# Side-chain edits in a minibinder against a Tdi1 domain protein

The site posed a problem of mixed chemistry: a binder had to cover nonpolar side chains on helices and loops while accommodating charged residues and exposed strand backbone. The target was a T6SS immunity protein Tdi1 C-terminal domain-containing protein from Micromonosporaceae.

Target sequence: MQLTKTFTDEQYARALESWAWLDLAGRKPVFTSLFGDVFLAGTDGVSYLDVIEGRLLTAVWPTGADLEASLNTEEGEDRYLLGGLALGAQARGLTLGPDQVFTFMPPPVLGGKVGLETIEVADFVMAVDIAGQIHDQVRAMPPGASINIKIA

Starting 92-residue minibinder: SRLERLLRELARELRRAGVSEEDIEFIIRMIRSMARSFQRPGETEEEFQRRLDRLLERVERDDPDAYVSLTYRLGNGSKVVIHLATEEDLEQ

Here is the predicted structure of the unmutated complex.
């Protein structure tokens, strides 16, 4: 099973716009997991944007060869590509179009469970940009805050 | 229910703003799923729906500043802002 996707430069720019509060300068998106986590190449190595946790892990892999070696292990596939969940989504009959990724509904940042039963299909740009907007705002909120819906 | 009425109104507004039906459905599912996540352990469906209706009524009346807002950017450069408020703000 192919566990990575690529998107256009425009798609990456739009998806990452709401993640600007992280240190993305000088890092170029090169591919994603099927769940929209982004691998970014820079002069310090390859960094990893974890959209579930809302974190940038900088320079995790010093070289592309280190990245390939990591992702060719069962542990690396599971940790960075969510390989087990991707196989489970496929077993459920979920498929991805060219612009789509798997996502968890409700979003984990809002208390949603990360699990096979919560996986849905969404547009890459929309899902990742919305996740960034939520993470940017909730990271300053007090623990235990509840979220209510308001139509504007 | 108040939630379903608000979601229908939101869908109409998003459609008028030019948001695609696919994107509208995603936003609606997200909001419905978030609302469902407010159900407490042991709360019956009836208790939950009543509490949710009271919460949404307060949101509609009080129109408080949101803790979290979502911006959806349209292809023409316009944007739609959806405000989410915390239950804590509504209780204060």
């Amino acid at each position: 099973m192919q566990l990575t996707k690529t998107f256009t430069d425009e798609q990456y720019a739009r998806a990452l716009e709401s993640w600007a509060w992280l240190d993305l300068a000088g890092r170029k998106p090169v591919f994603t997991s099927l769940f929209g986590d982004v691998f970014l190449a820079g002069t310090d190595g390859v960094s990893y944007l974890d959209v579930i946790e809302g974190r940038l892990l900088t320079a995790v892999w010093p070289t592309g060869a280190d990245l390939e070696a990591s992702l060719n292990t069962e542990e690396g596939e599971d940790r960075y590509l969510l390989g087990g969940l991707a196989l489970g989504a496929q077993a459920r009959g979920l498929t991805l179009g060219p612009d789509q990724v798997f996502t968890f509904m409700p979003p984990p940042v809002l208390g949603g469970k990360v699990g096979l039963e919560t996986i849905e299909v969404a547009d890459f740009v929309m899902a990742v940009d919305i996740a960034g907007q939520i993470h940017d705002q909730v990271r300053a909120m007090p623990p235990g805050a509840s979220i209510n819906i308001k139509i504007a | 229910s108040r939630l379903e009425r608000l979601l229908r109104e939101l869908a109409r507004e998003l459609r008028r703003a030019g948001v695609s039906e696919e994107d509208i459905e995603f936003i609606i599912r997200m909001i419905r799923s978030m609302a469902r996540s407010f159900q407490r352990p042991g709360e019956t469906e009836e208790e939950f729906q009543r509490r949710l209706d009271r919460l949404l009524e307060r949101v509609e009346r009080d129109d408080p500043d949101a803790y979290v807002s979502l911006t959806y950017r349209l292809g023409n450069g316009s944007k739609v802002v959806i405000h989410l408020a915390t239950e804590e703000d509504l209780e204060q």

Initially, binder helix 2 lay against target Met105, Met126 and Ile130, strand 1 met target Gln133 and Gln137, and strand 2 paired with the backbone of target Asn148 and Lys150. Below, every residue numbered above 100 belongs to the target, and all others to the binder.

Each design was made from, and compared with, the best so far, termed the reference. All structures and outcomes were computational predictions, and none was tested experimentally.

## Val59Met

Our model suggested that Val59Met did not affect recognition of the target. In helix 3, valine had touched target Lys150, whereas methionine reached Ser146, Ile147 and Asn148 in a shifted pose. Binder Ala85 and Glu87 lost backbone hydrogen bonds, possibly offsetting the new packing. The start remained the reference.

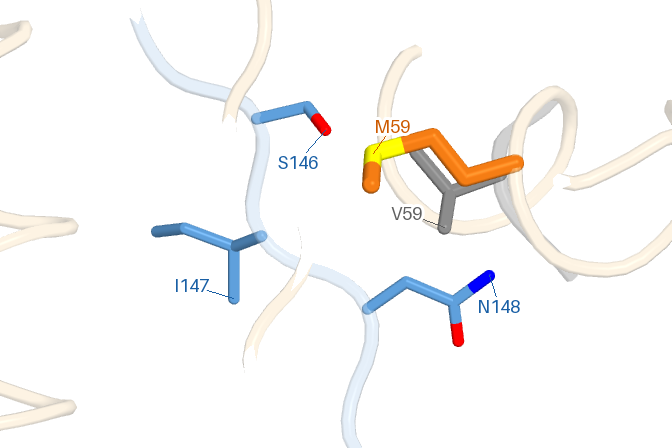
Val59Met near target Ser146, Ile147 and Asn148 (blue), with the old side chain gray, the new one orange and the old binder laid onto the new pose. In every panel, a dashed line is a polar contact in that particular model; the text follows the consensus of the predictions, so the two can differ.

## Glu87Lys

Glu87Lys probably made no difference to predicted binding. The helix 4 glutamate had rested against target Ser146 and shared a backbone hydrogen bond with it, while lysine had no lasting contact. Binder Asp89 gained a hydrogen bond to Ser146, perhaps compensating. The edit was not kept.

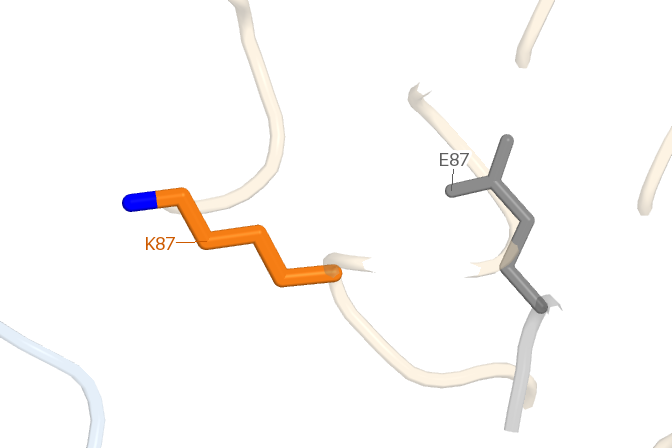
Glu87Lys, with the old binder overlaid on the new pose and no target residue near enough to draw.

## Leu56Ile

With Leu56Ile, the binder was predicted to hold the target about as tightly as the reference did. Leucine in helix 3 had only grazed target Ile149, and isoleucine made no stable contact, suggesting that little depended on this interaction. Contacts elsewhere were both gained and lost, and the reference stood.

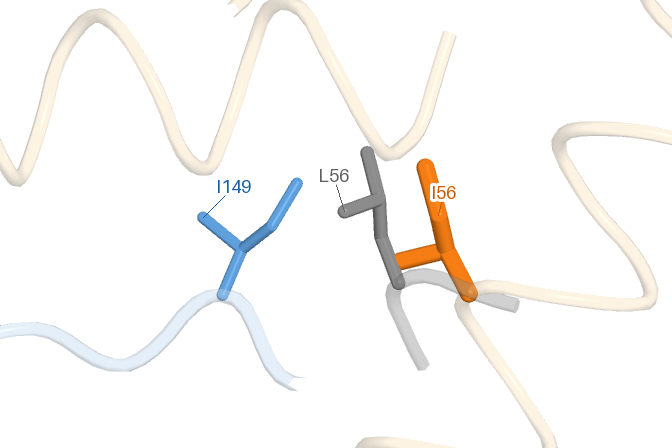
Leu56Ile beside target Ile149.

## Ile27Val + Tyr72Leu

In the modelled complex, Ile27Val + Tyr72Leu was a strongly affinity-enhancing change. On strand 1, Tyr72 had lain against target Met126, whereas Leu72 met Ile134. In helix 2, Val27 brushed Met126, where isoleucine had lacked a steady partner. The pose shifted: binder Leu70 reached target Leu110 and Arg29 hydrogen-bonded to the Val121 backbone, although Val68 and Ser69 lost contacts with Gln137.

The smaller side chains may have let the binder settle better against the nonpolar surface, but neither edit was tried alone. This design became the reference.

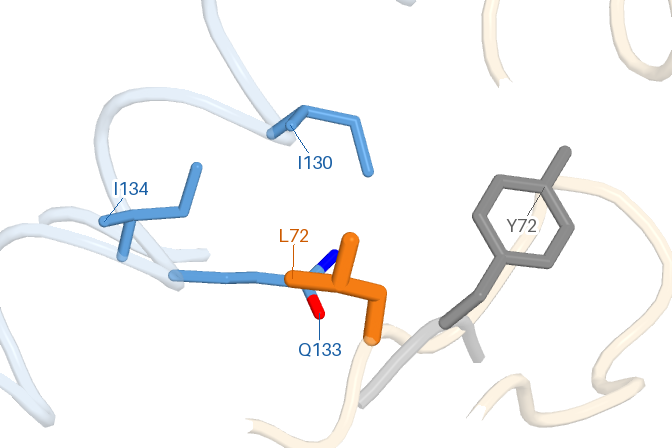
Tyr72Leu with target Ile130, Gln133 and Ile134, the old binder superimposed on the new pose.

## Arg29Ile

Predicted binding after Arg29Ile was about the same. This helix 2 position gave up a salt bridge to target Glu120 and a hydrogen bond to the Val121 backbone, and instead contacted Met105. Nonpolar burial may have balanced the lost polar bonds. Arginine was retained.

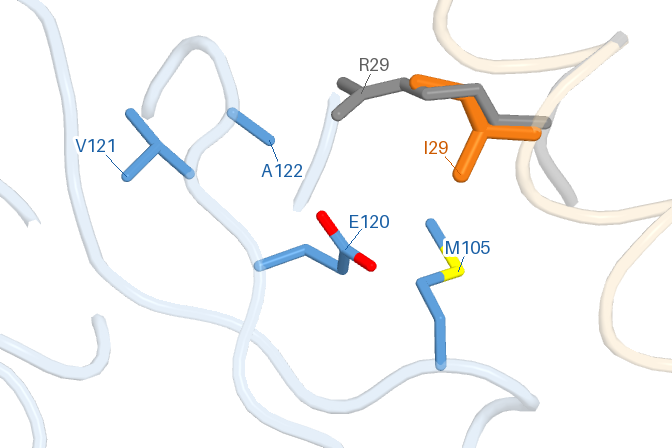
Arg29Ile with target Met105, Glu120, Val121 and Ala122.

## Thr86Tyr

The model indicated that Thr86Tyr left recognition essentially unchanged. The loop threonine had skimmed target Ser146 and Asn148. Tyrosine lay against Pro142, Gly144 and Ala145 and hydrogen-bonded to the Pro142 backbone. However, binder Ile31 and Met34 lost contact with target Ile151 and Ile149, respectively, possibly cancelling the gain. The edit was dropped.

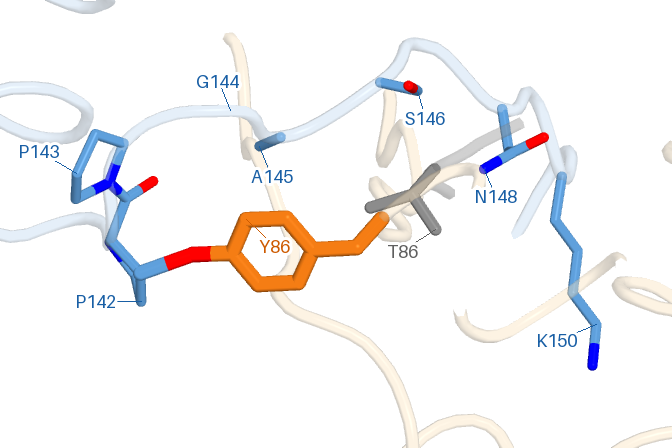
Thr86Tyr beside target Pro142 through Ser146, Asn148 and Lys150.

## Ser33Arg

Ser33Arg was expected to impair binding. Arginine preserved this helix 2 position's contacts with target Met105 and Pro106 and added a salt bridge to Glu120, but binder Leu70 parted from target Leu110. The bridge may not have repaid that loss and the cost of placing a charge beside nonpolar residues. Serine stayed.

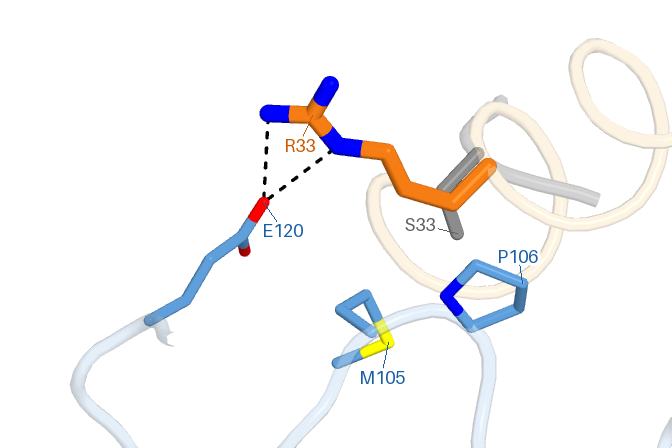
Ser33Arg with target Met105, Pro106 and Glu120.

## Ala35Met

Ala35Met gave a looser predicted binder than the reference. Alanine in helix 2 had made no persistent contact, and methionine reached target Ile149. Meanwhile, binder Ile31 lost target Ile151 and Leu70 lost Leu110, suggesting that the added bulk displaced existing packing. The edit was not carried forward.

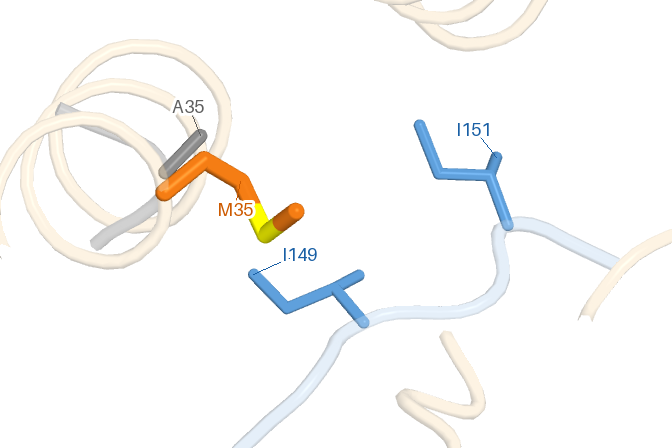
Ala35Met near target Ile149 and Ile151.

## Val27Arg + Ser69Glu

For the computed complex, Val27Arg + Ser69Glu was a strongly affinity-reducing change. In helix 2, Val27 had lightly touched target Met126, whereas arginine pressed against Ile130. On strand 1, position 69 only grazed Gln137 before and after. Binder Arg29 lost its bond to target Val121, and Ile31 and Leu70 lost nonpolar contacts.

Burying a charge against Ile130 was a plausible cause, but the glutamate's contribution could not be separated. Neither edit was kept.

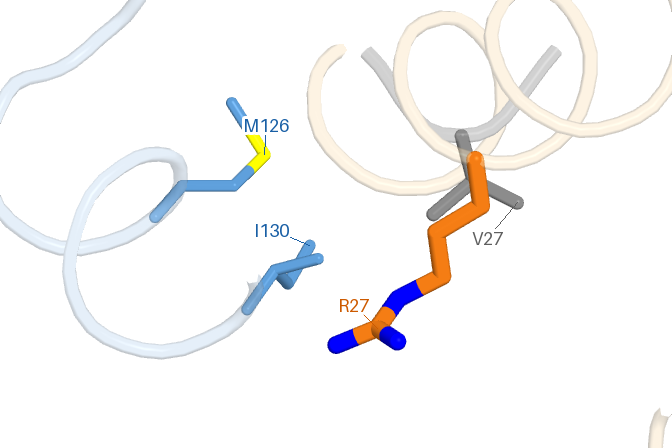
Val27Arg with target Met126 and Ile130.

## Leu74Tyr

Computed binding after Leu74Tyr was much weaker. Leucine on strand 1 had made glancing contact with target Met126 and Ile130, and tyrosine retained only that with Met126. This small difference did not explain so large an effect, although the bigger, more polar ring may have fitted poorly. Leucine was retained.

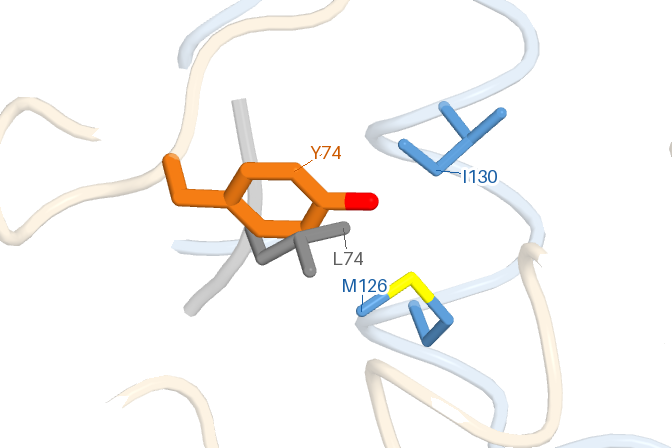
Leu74Tyr beside target Met126 and Ile130.

## Glu87Gln

Our model suggested that Glu87Gln hindered recognition of the target. The helix 4 residue exchanged a marginal contact with target Asn148 for equally light ones with Pro143 and Gly144. The pose shifted, separating binder Ile31 from target Ile151 and Met34 from Ile149. Because lysine here had been neutral in the starting design, this rearrangement seemed a likelier cause than loss of the negative charge alone. The reference was unchanged.

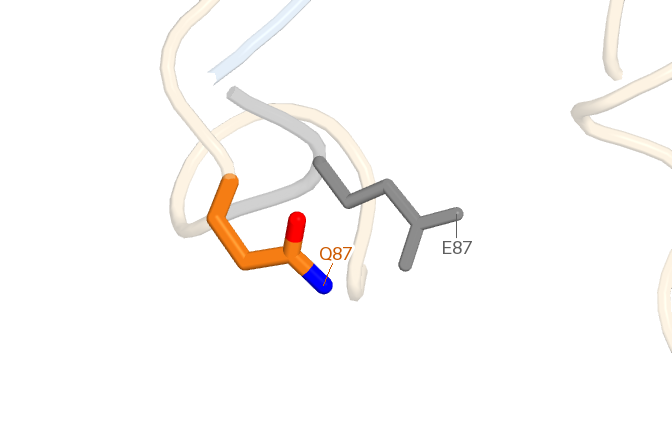
Glu87Gln, with the old binder laid onto the new pose and no target residue within drawing distance.

## Leu70Tyr

Leu70Tyr probably impaired binding, according to the model. On strand 1, leucine had contacted target Leu110, Ile134 and Gln137. Tyrosine kept Leu110 and Gln137 but traded Ile134 for Val138 and Met141, while binder Met34 lost target Ile149. The aliphatic side chain apparently suited the space beside Ile134 better, and it stayed.

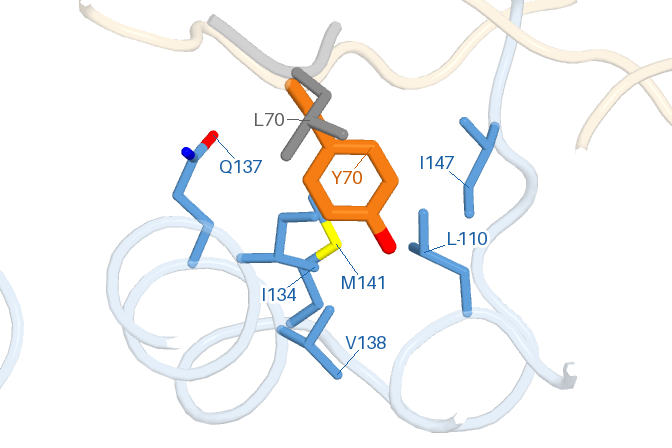
Leu70Tyr among target Leu110, Ile134, Gln137, Val138, Met141 and Ile147.

## Val59Met in the Ile27Val + Tyr72Leu background

Evaluated in this background, Val59Met gave a tighter predicted binder than the reference. Valine in helix 3 had no steady target contact here, whereas methionine packed against Ile149 and Lys150 and formed a backbone hydrogen bond to Lys150. The same edit had been neutral earlier, so the longer side chain's value presumably depended on the pose. This design became the reference.

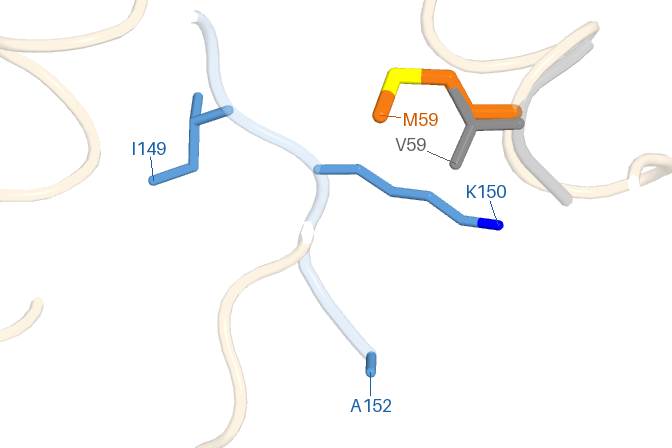
Val59Met with target Ile149, Lys150 and Ala152.

## Phe26Arg + His83Ser

In the modelled complex, Phe26Arg + His83Ser greatly reduced affinity. Phe26 in helix 2 had nestled among target Met105, Ala122, Met126, Ala127 and Ile130, a patch that arginine only skimmed. On strand 2, position 83 moved its backbone pairing from Lys150 to Asn148, and binder Met59 lost its hydrogen bond to Lys150.

Either the lost aromatic packing or the altered strand pairing could have been responsible. Both edits were discarded.

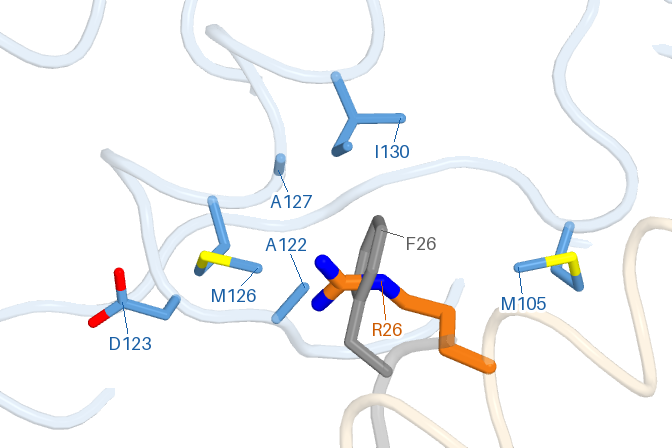
Phe26Arg with target Met105, Ala122, Asp123, Met126, Ala127 and Ile130.

## Val68Pro

Predicted binding after Val68Pro was stronger. Both residues at this loop position rested on target Met141, and binder Met34 gained contact with target Pro106. The local contacts did not explain the gain, though proline may have stiffened the loop leading into strand 1. The edit was kept.

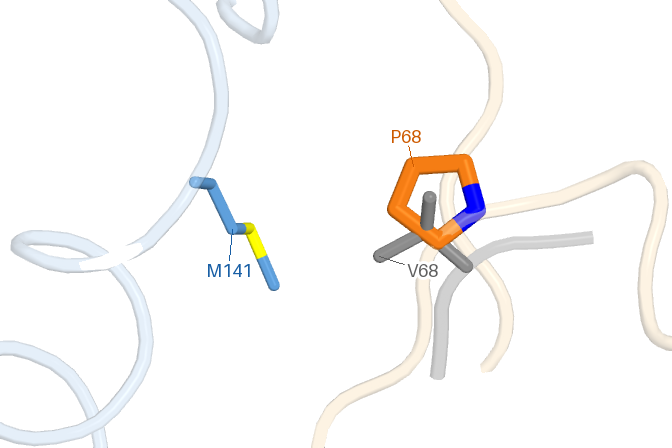
Val68Pro beside target Met141.

## Ile27Val + Val59Met + Val68Pro + Tyr72Leu

The best design overall combined these four edits. It was predicted to bind far better than the start, and its interface was modelled with confidence.

Final sequence: SRLERLLRELARELRRAGVSEEDIEFVIRMIRSMARSFQRPGETEEEFQRRLDRLLERMERDDPDAYPSLTLRLGNGSKVVIHLATEEDLEQ

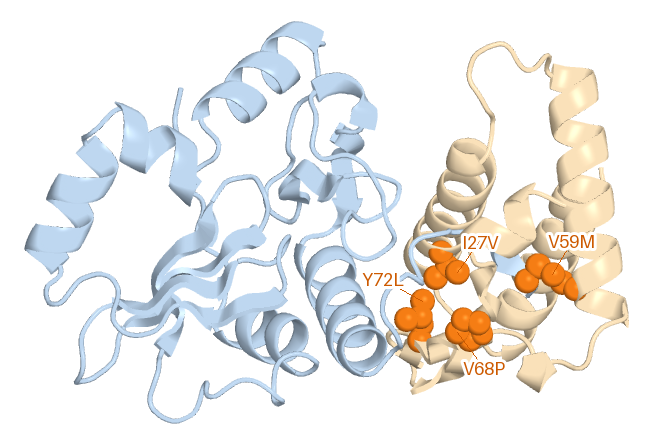
The final complex, with the target pale blue, the binder pale orange and side chains differing from the start as orange spheres.

For this target, the predictions favored a nonpolar interface carried by binder helix 2 and strand 1. Aromatic Phe26 covered the patch around target Met126, flexible Met30 and Met34 met the loop from Met105 to Leu110, and aliphatic Leu70 and Leu72 contacted Ile134. The preferred supporting residues were a small serine at 33, proline at 68, leucine at 74 and, once Val27 and Leu72 were present, methionine at 59. Positions 29 and 86 tolerated quite different side chains.

The predictions argued against tyrosine at 70 or 74, arginine at 33, methionine at 35 and glutamine at 87. Arginine at 26 or 27, facing the target's nonpolar helix, also looked unfavorable, although it was tried only in paired edits. Above all, they favored preserving nonpolar packing over adding a salt bridge or hydrogen bond at its expense.